Scientist: The target is a DUF4326 domain-containing protein from Alphaproteobacteria: MIAAPRRPEVLNARVVGKSRPGAVYIGRPGPWGNPFSIGKHGSRDEVIAAYIGWLHDNPDVVARARRDLRGLDLICWCAPASCHGHILRDLALGNPLPPREAPRQPRLL

The starting nanobody, numbered sequentially along its chain, is: QLQLVESGGGLVQAGGSMRLSCAASRWIFSYAVGWHRQAPGKQRELVAKIVLSRTDYADSVKGRFTISRDNTKNTVYLQMNSLKVEDTAVYYCAADNPFTDETYWGQGTQVTVSS

Here is the predicted structure of the unmutated complex.
């Protein structure tokens, strides 16, 4: 067995810049970007759910993520907060795409 | 390819209510969805829009119309209350795919408000 590959990280462009060896930018503009903006269009959960839903209808994009992002760090603007980058990282690790679900309203109790 | 089918139109008395449905052939939550209308001799106008859970309305319908979505049914609704004769139009559902900038249109449903 060859040594296990390094676990990819989701990095923040404000910290590491948009370009570095062994990493790929996944924000906008670009083929991996989420056109929905947290705050402007909806909550974090809604924005991520819209991205997951789109991926379910676009298996070619899912296949490209699994192939082309394998072993690479992913550079976004939201890390360490959750974003579409964590979805892409999970695909690149070979994990299943989460099921599509619309976010629920936050519970008051 | 996303397909949209409007339903729920018909004849209604002024002051009445009606709900339009826009059934989508696939997951609609990832689209920016709008209701548009076109009265005879007039240009098509945006009436209501839903993007995720955020909504926006034309001034002429604010407080009377409500756009909503049921993601389990892939359906967007337009609840129209306090209808006026000037609301008479063909109503169209449109969905913008923000990932591709493509727009899909339904065939329309006629709403007629009688005085």
């Amino acid at each position: 067995m060859i040594a296990a590959p390094r676990r990819p990280e989701v990095l923040n462009a404000r910290v590491v810049g948009k370009s570095r060896p062994g990493a790929v930018y996944i924000g906008r503009p670009g083929p991996w970007g989420n056109p929905f903006s947290i705050g402007k269009h909806g909550s974090r959960d809604e924005v991520i759910a819209a991205y997951i839903g789109w991926l379910h209808d676009n298996p070619d994009v899912v296949a490209r993520a699994r192939r082309d992002l394998r072993g690479l760090d992913l550079i976004c603007w939201c890390a360490p907060a959750s974003c579409h980058g964590h979805i892409l990282r999970d695909l690149a690790l070979g994990n299943p795409l989460p099921p599509r679900e619309a976010p629920r309203q936050p519970r008051l109790l | 390819q996303l397909q949209l089918v409007e339903s729920g139109g018909g004849l209604v008395q002024a002051g009445g209510s009606m709900r339009l449905s826009c059934a989508a052939s696939r997951w609609i939550f990832s689209y920016a969805v709008g209701w548009h209308r076109q009265a005879p001799g007039k240009q098509r106008e945006l009436v209501a829009k839903i993007v995720l859970s955020r909504t926006d309305y034309a001034d002429s319908v604010k407080g009377r119309f409500t756009i909503s979505r049921d993601n389990t049914k892939n359906t967007v609704y337009l609840q129209m209350n306090s209808l006026k004769v000037e609301d008479t139009a063909v109503y169209y559902c449109a969905a913008d795919n923000p990932f591709t900038d493509e727009t899909y249109w339904g065939q329309g449903t006629q709403v007629t408000v009688s005085s």

Colleague: All structures and binding changes here are computed from modelled interfaces, not measured.

Scientist: How would you categorise R54G, in the binder's CDR2: affinity-enhancing, affinity-reducing or neutral?

Colleague: Affinity-reducing, by prediction. The arginine hydrogen-bonds to the backbone of target G39 and rests against H41 in the same loop. Glycine loses that bond and only grazes H41. The starting design remains the incumbent.

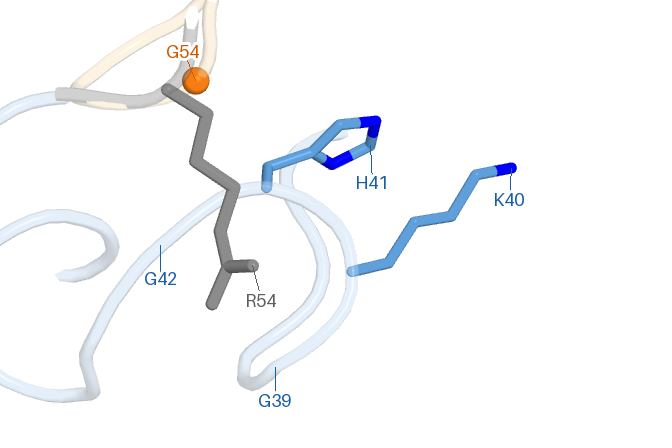
Binder R54G beside target G39 to G42, with the old side chain gray, the new residue orange and the target blue. These views use one predicted model apiece and draw its polar contacts as dashes; the text counts only contacts that most of the models share.

Scientist: What's the binding verdict on R54I?

Colleague: Unfavorable: much weaker predicted binding. Isoleucine still meets target H41, but its hydrocarbon side chain cannot bond to G39. Nonpolar contact alone seems a poor substitute.

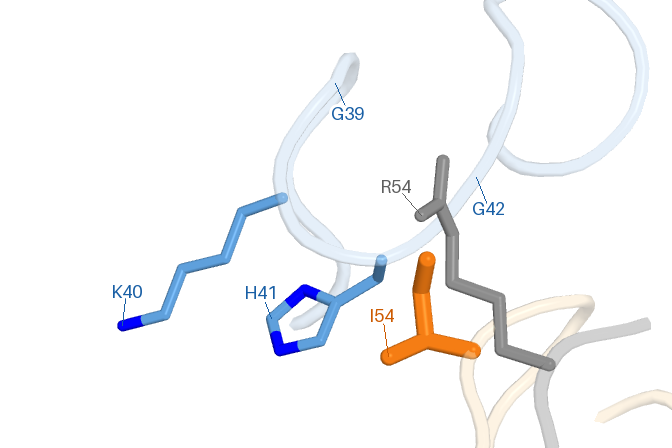
Binder R54I beside target G39 to G42.

Scientist: Could R54E give the binder a tighter hold?

Colleague: No, a looser hold is predicted. Glutamate touches target H41, and both it and binder S53 gain backbone bonds with that residue, but the bond to target G39 disappears. This loop may prefer arginine's long, hydrogen-donating side chain.

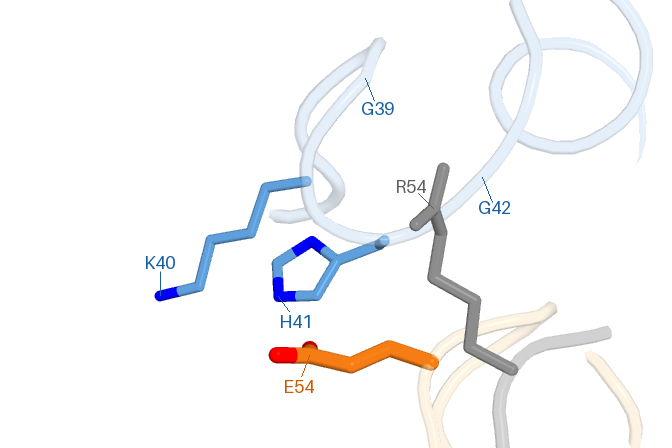
Binder R54E beside target G39 to G42.

Scientist: What happens to affinity with F29Y in CDR1, plus V51Q and R54L in CDR2?

Colleague: Predicted affinity falls sharply. In the incumbent, binder F29 lies against target E46, A49, A50 and P103, and binder V51 against target F36 and H41. The candidate has no reliable pose, so blame can't be assigned, though leucine cannot make arginine's hydrogen bond.

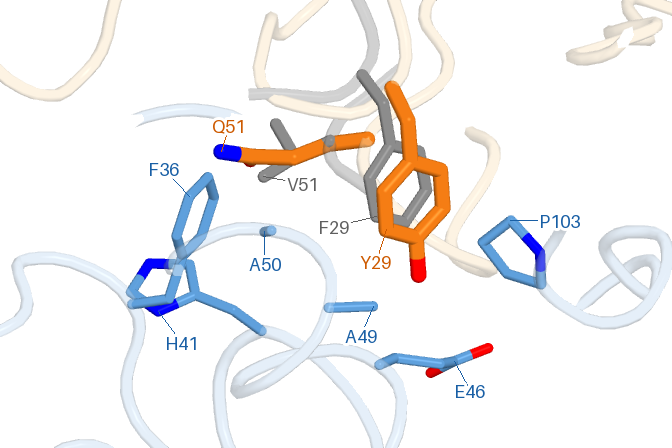
Binder F29Y and V51Q with target F36, H41, E46, A49, A50 and P103.

Scientist: Imagine the incumbent with only S30D in CDR1, R54H in CDR2 and P98T in CDR3. How would its affinity compare?

Colleague: Far lower, as modelled. Binder S30 bonds to the target backbone at A50 and W54, while binder P98 sits against target P35 and F36. The replacements can't be placed with confidence, so their separate effects are unknown.

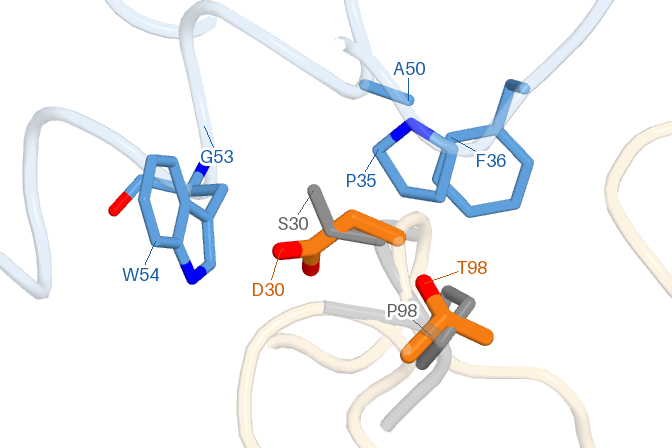
Binder S30D and P98T with target P35, F36, A50, G53 and W54.

Scientist: Which category fits V51L, S53N and R54S together, all in CDR2?

Colleague: Strongly affinity-reducing in the prediction. Binder S53 normally bonds to target E46 through both backbone and side chain, while the other two positions touch target H41. No dependable complex emerges; perhaps too many neighboring contacts change at once.

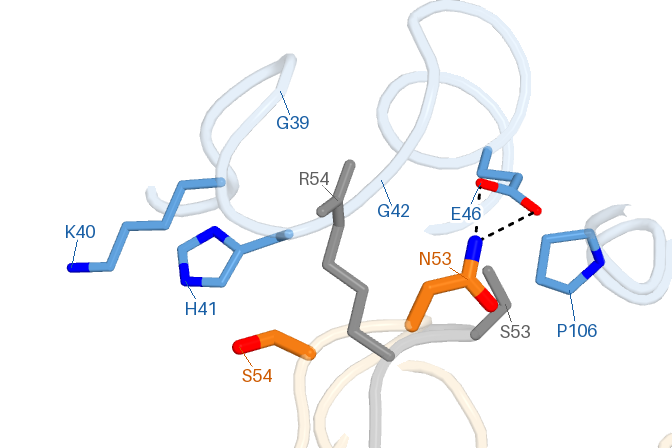
Binder S53N and R54S with target G39 to G42, E46 and P106.

Scientist: What's the verdict on S30F?

Colleague: Favorable: stronger predicted binding. Serine's hydrogen bonds go, but phenylalanine keeps contact with target A50 and spreads over target G53 and W54. That helix face probably suits a ring, since alanine and glycine leave room beside the tryptophan. This candidate becomes the incumbent.

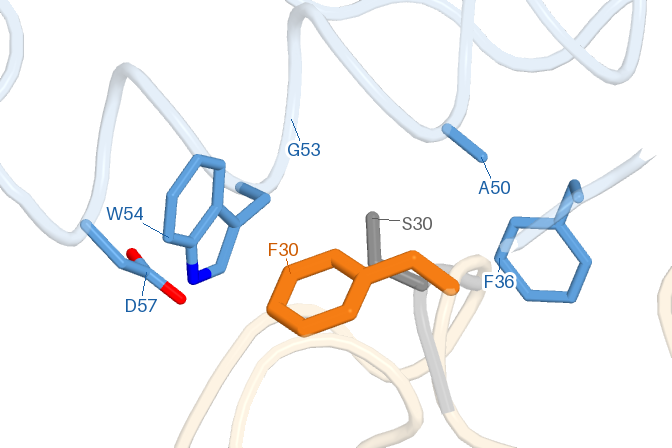
Binder S30F with target A50, G53, W54 and D57.

Scientist: Could F99W, in CDR3, tighten the hold?

Colleague: No, the computed hold is much looser. Binder F99 nestles among target P35, F36, Y51 and W54, a largely aromatic patch. Tryptophan may be too bulky there, although without a trustworthy pose that remains an inference.

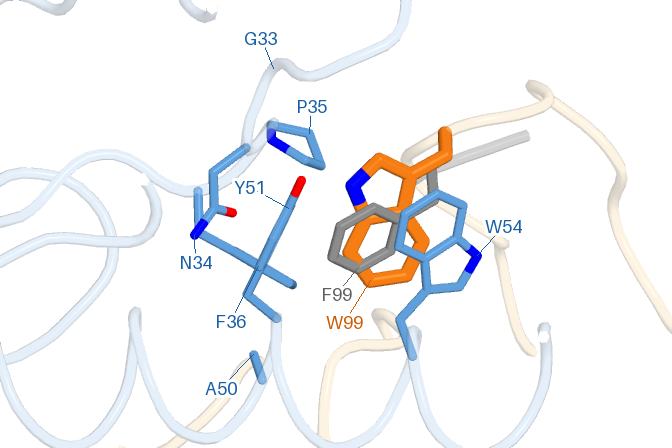
Binder F99W laid onto the incumbent's pose, near target P35, F36, Y51 and W54.

Scientist: What happens to affinity when F30I, V51A and F99G are introduced?

Colleague: It is predicted to fall steeply. The binder loses both rings that contact target W54, and the valine against target F36 shrinks. Lost nonpolar surface is a plausible cause, but the binding geometry is uncertain and no mutation is isolated.

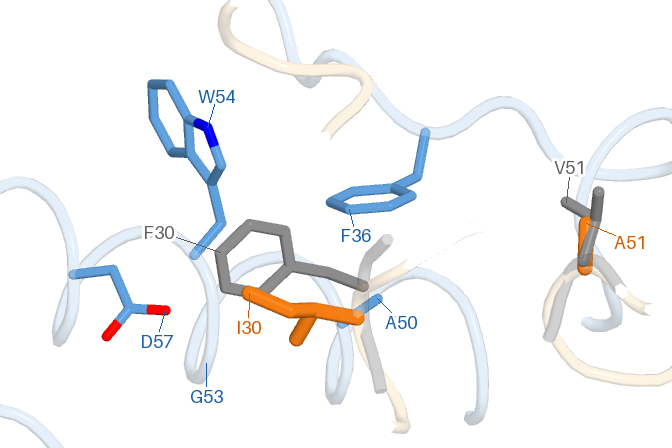
Binder F30I and V51A with target F36, A50, G53, W54 and D57.

Scientist: Suppose a candidate differs from the incumbent only by W27Q, in CDR1. How would it compare?

Colleague: Much lower expected affinity. Binder W27 spans G53 on the target's helix and R100, E101 and A102 on a target loop. Glutamine yields no convincing pose, possibly because it lacks the broad ring that bridges those segments.

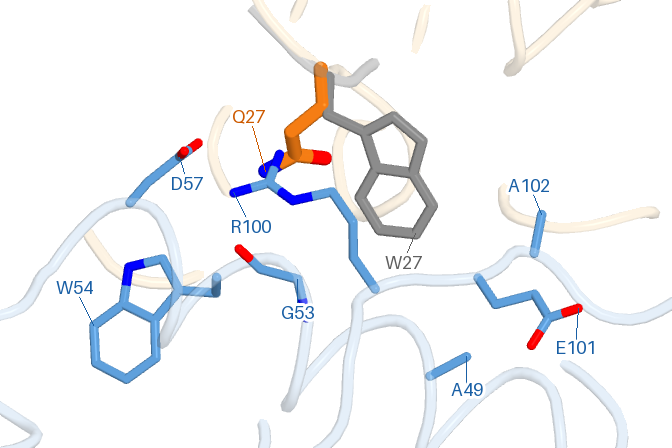
Binder W27Q laid onto the incumbent's pose, near target G53, R100, E101 and A102.

Scientist: How would you categorise F29Y, F30Y and S53G together?

Colleague: Affinity-enhancing, by prediction. Both tyrosines keep the phenylalanines' contacts, and binder Y30 adds a hydrogen bond to target D57, whose carboxylate suits a hydroxyl. Binder G53 loses serine's side-chain bond to target E46 but retains the backbone one. The new bond may help, though this candidate can't separate the mutations. All three carry forward into the new incumbent.

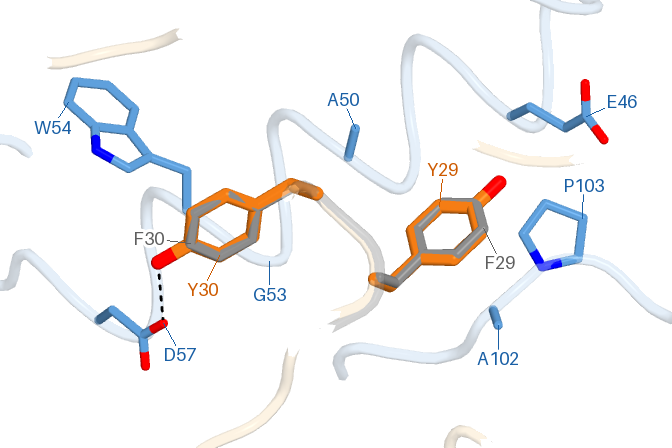
Binder F29Y and F30Y with target E46, A50, W54, D57 and P103.

Scientist: What's the binding verdict on F99Y?

Colleague: Unfavorable: weaker modelled binding. Tyrosine keeps the contacts with target P35, F36, Y51 and W54, and even bonds to Y51's backbone, so the contacts don't explain the loss. Burying the hydroxyl may cost more than the bond repays.

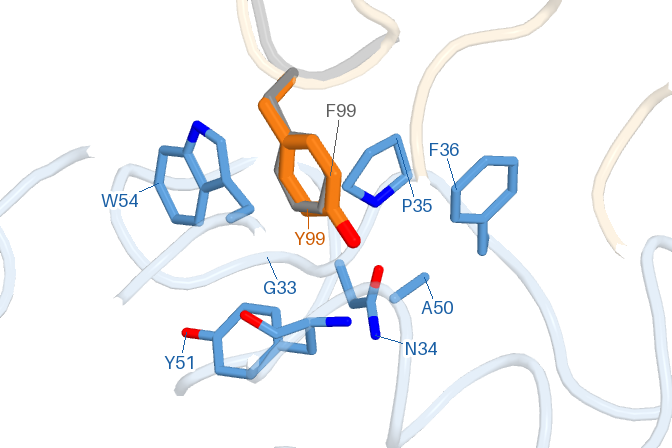
Binder F99Y with target P35, F36, Y51 and W54.

Scientist: Could L52T, in CDR2, give a tighter hold?

Colleague: No, a far looser one is predicted. Leucine reaches target F36, H41, E46 and V47, linking loop and helix. Threonine rests only against F36 and bonds to H41's backbone, which apparently cannot replace leucine's nonpolar reach.

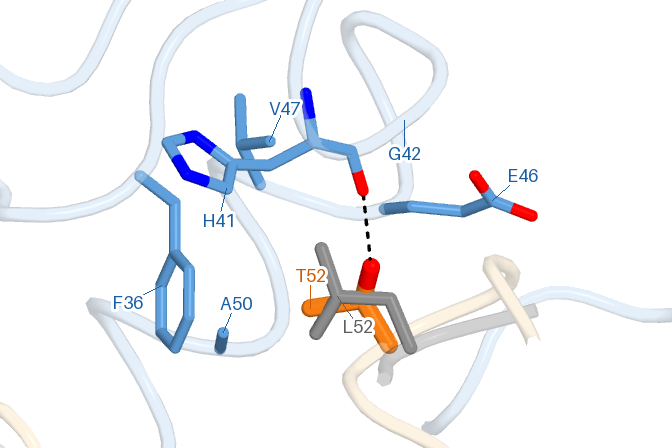
Binder L52T with target F36, H41, E46 and V47.

Scientist: What happens to affinity when the binder takes Y30H, G53F and P98V?

Colleague: Computed affinity falls. Histidine still bonds to target D57 but no longer packs against it. Phenylalanine trades the backbone bond to target E46 for contact with E46, P103, Q105 and P106, and valine keeps proline's partners. Meanwhile, binder Y29 gains a bond to target E46's backbone, and binder W27 leaves target G53. No single cause stands out.

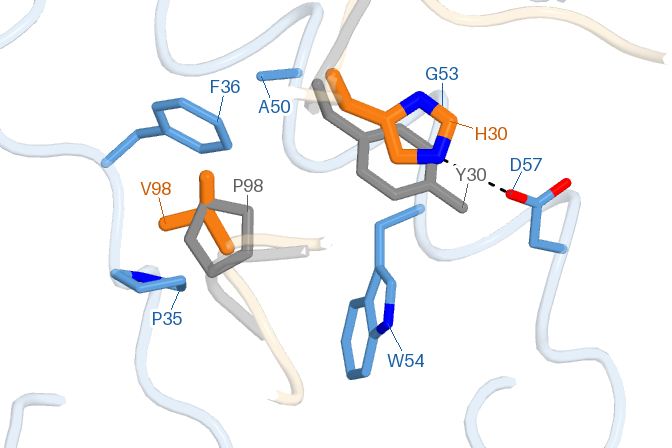
Binder Y30H and P98V with target P35, F36, W54 and D57.

Scientist: Picture the incumbent with just Y30L, R54Y and P98H. How would its affinity compare?

Colleague: Far lower, the prediction says. Leucine cannot hydrogen-bond to target D57, and the arginine that now bonds to the backbones of target G39 and K40 is gone. Histidine might also crowd target P35 and F36, but the pose is too uncertain to tell.

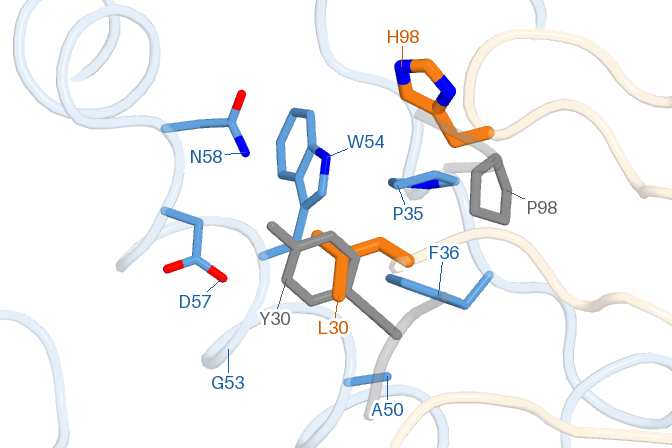
Binder Y30L and P98H with target P35, F36, W54 and D57.

Scientist: Which category do L52M, R54K and F99Y fall into together?

Colleague: Strongly affinity-reducing, as computed. The mutations look conservative, yet they alter residues touching target F36, H41 and Y51, and no credible pose results. F99Y is unfavorable alone; what the other two contribute is unresolved.

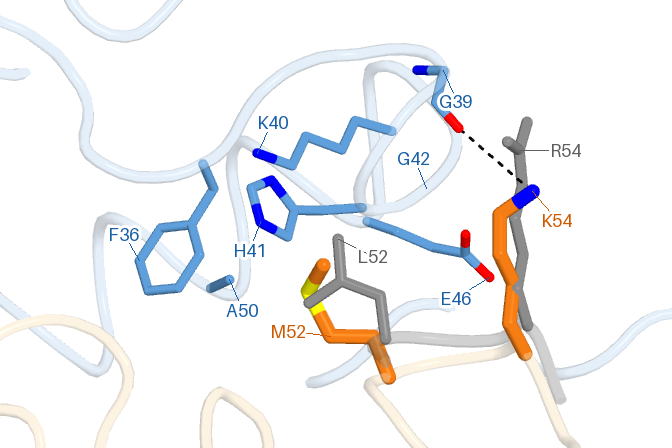
Binder L52M and R54K with target F36, G39, K40, H41 and E46.

Scientist: What's the verdict on L52I, G53L and F99I in the binder?

Colleague: Unfavorable: much weaker expected binding. The isoleucines replace side chains lying against target F36, and leucine adds bulk where the binder's backbone bonds to target E46. The new arrangement is unclear, but shape seems to matter beyond simply being hydrophobic.

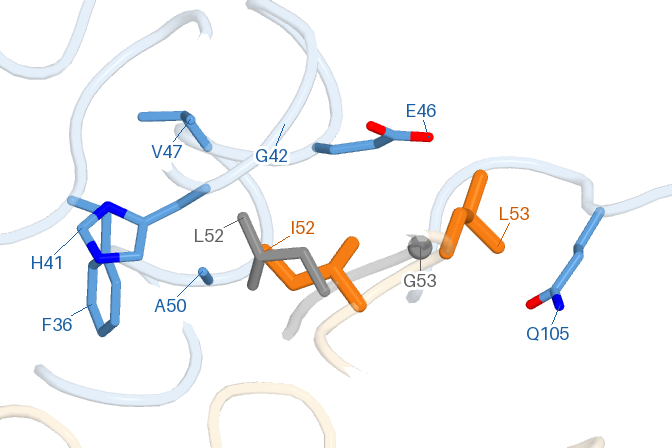
Binder L52I and G53L with target F36, H41, E46, V47 and Q105.

Scientist: Could Y29F give the binder a tighter hold?

Colleague: No, the predicted hold stays similar. Either ring contacts target E46, A49, A50, A102 and P103, so the hydroxyl looks dispensable. The earlier joint gain therefore probably comes from F30Y, S53G or both. The incumbent keeps Y29.

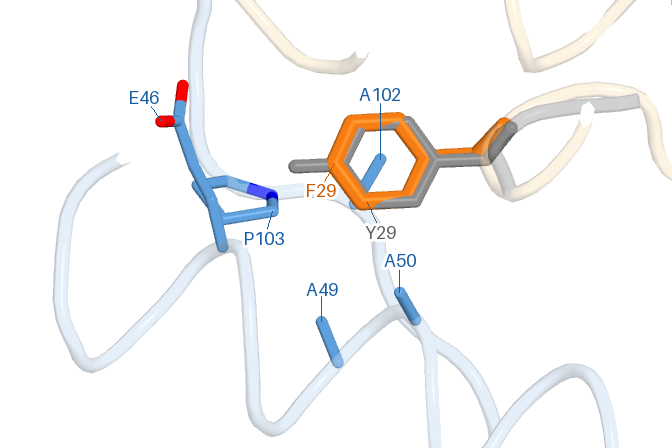
Binder Y29F with target E46, A49, A50, A102 and P103.

Scientist: Which design is best overall?

Colleague: The one carrying F29Y, S30Y and S53G relative to the start. Its predicted binding is far better, and its interface is modelled with confidence. Its sequence is: QLQLVESGGGLVQAGGSMRLSCAASRWIYYYAVGWHRQAPGKQRELVAKIVLGRTDYADSVKGRFTISRDNTKNTVYLQMNSLKVEDTAVYYCAADNPFTDETYWGQGTQVTVSS

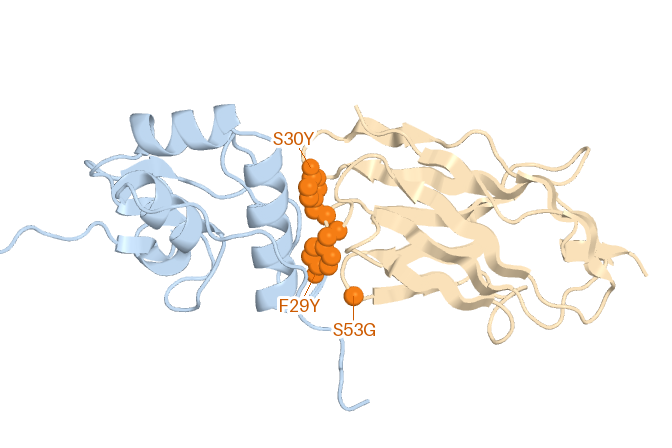
The whole final complex, with the target pale blue, the binder pale orange and mutations F29Y, S30Y and S53G as orange spheres.

Scientist: What does this target want from a binder?

Colleague: The predictions favor aromatic CDR1 residues along the target's helix: tryptophan at binder position 27, phenylalanine or tyrosine at 29, and a ring at 30, where tyrosine can also bond to target D57. In CDR2, they favor leucine at 52 between loop and helix, and arginine at 54 to reach the backbone of target G39 and K40. Glycine or serine at binder 53 keeps a backbone bond to target E46. In CDR3, phenylalanine at 99 suits the patch formed by target P35, F36, Y51 and W54.

They argue against giving binder W27 or L52 a smaller polar side chain, replacing R54, or enlarging F99, even by a hydroxyl. Binder V51 and P98 also touch the target, but change only alongside other mutations, so their preferences remain open. An added hydrogen bond alone is no guarantee of better predicted binding here.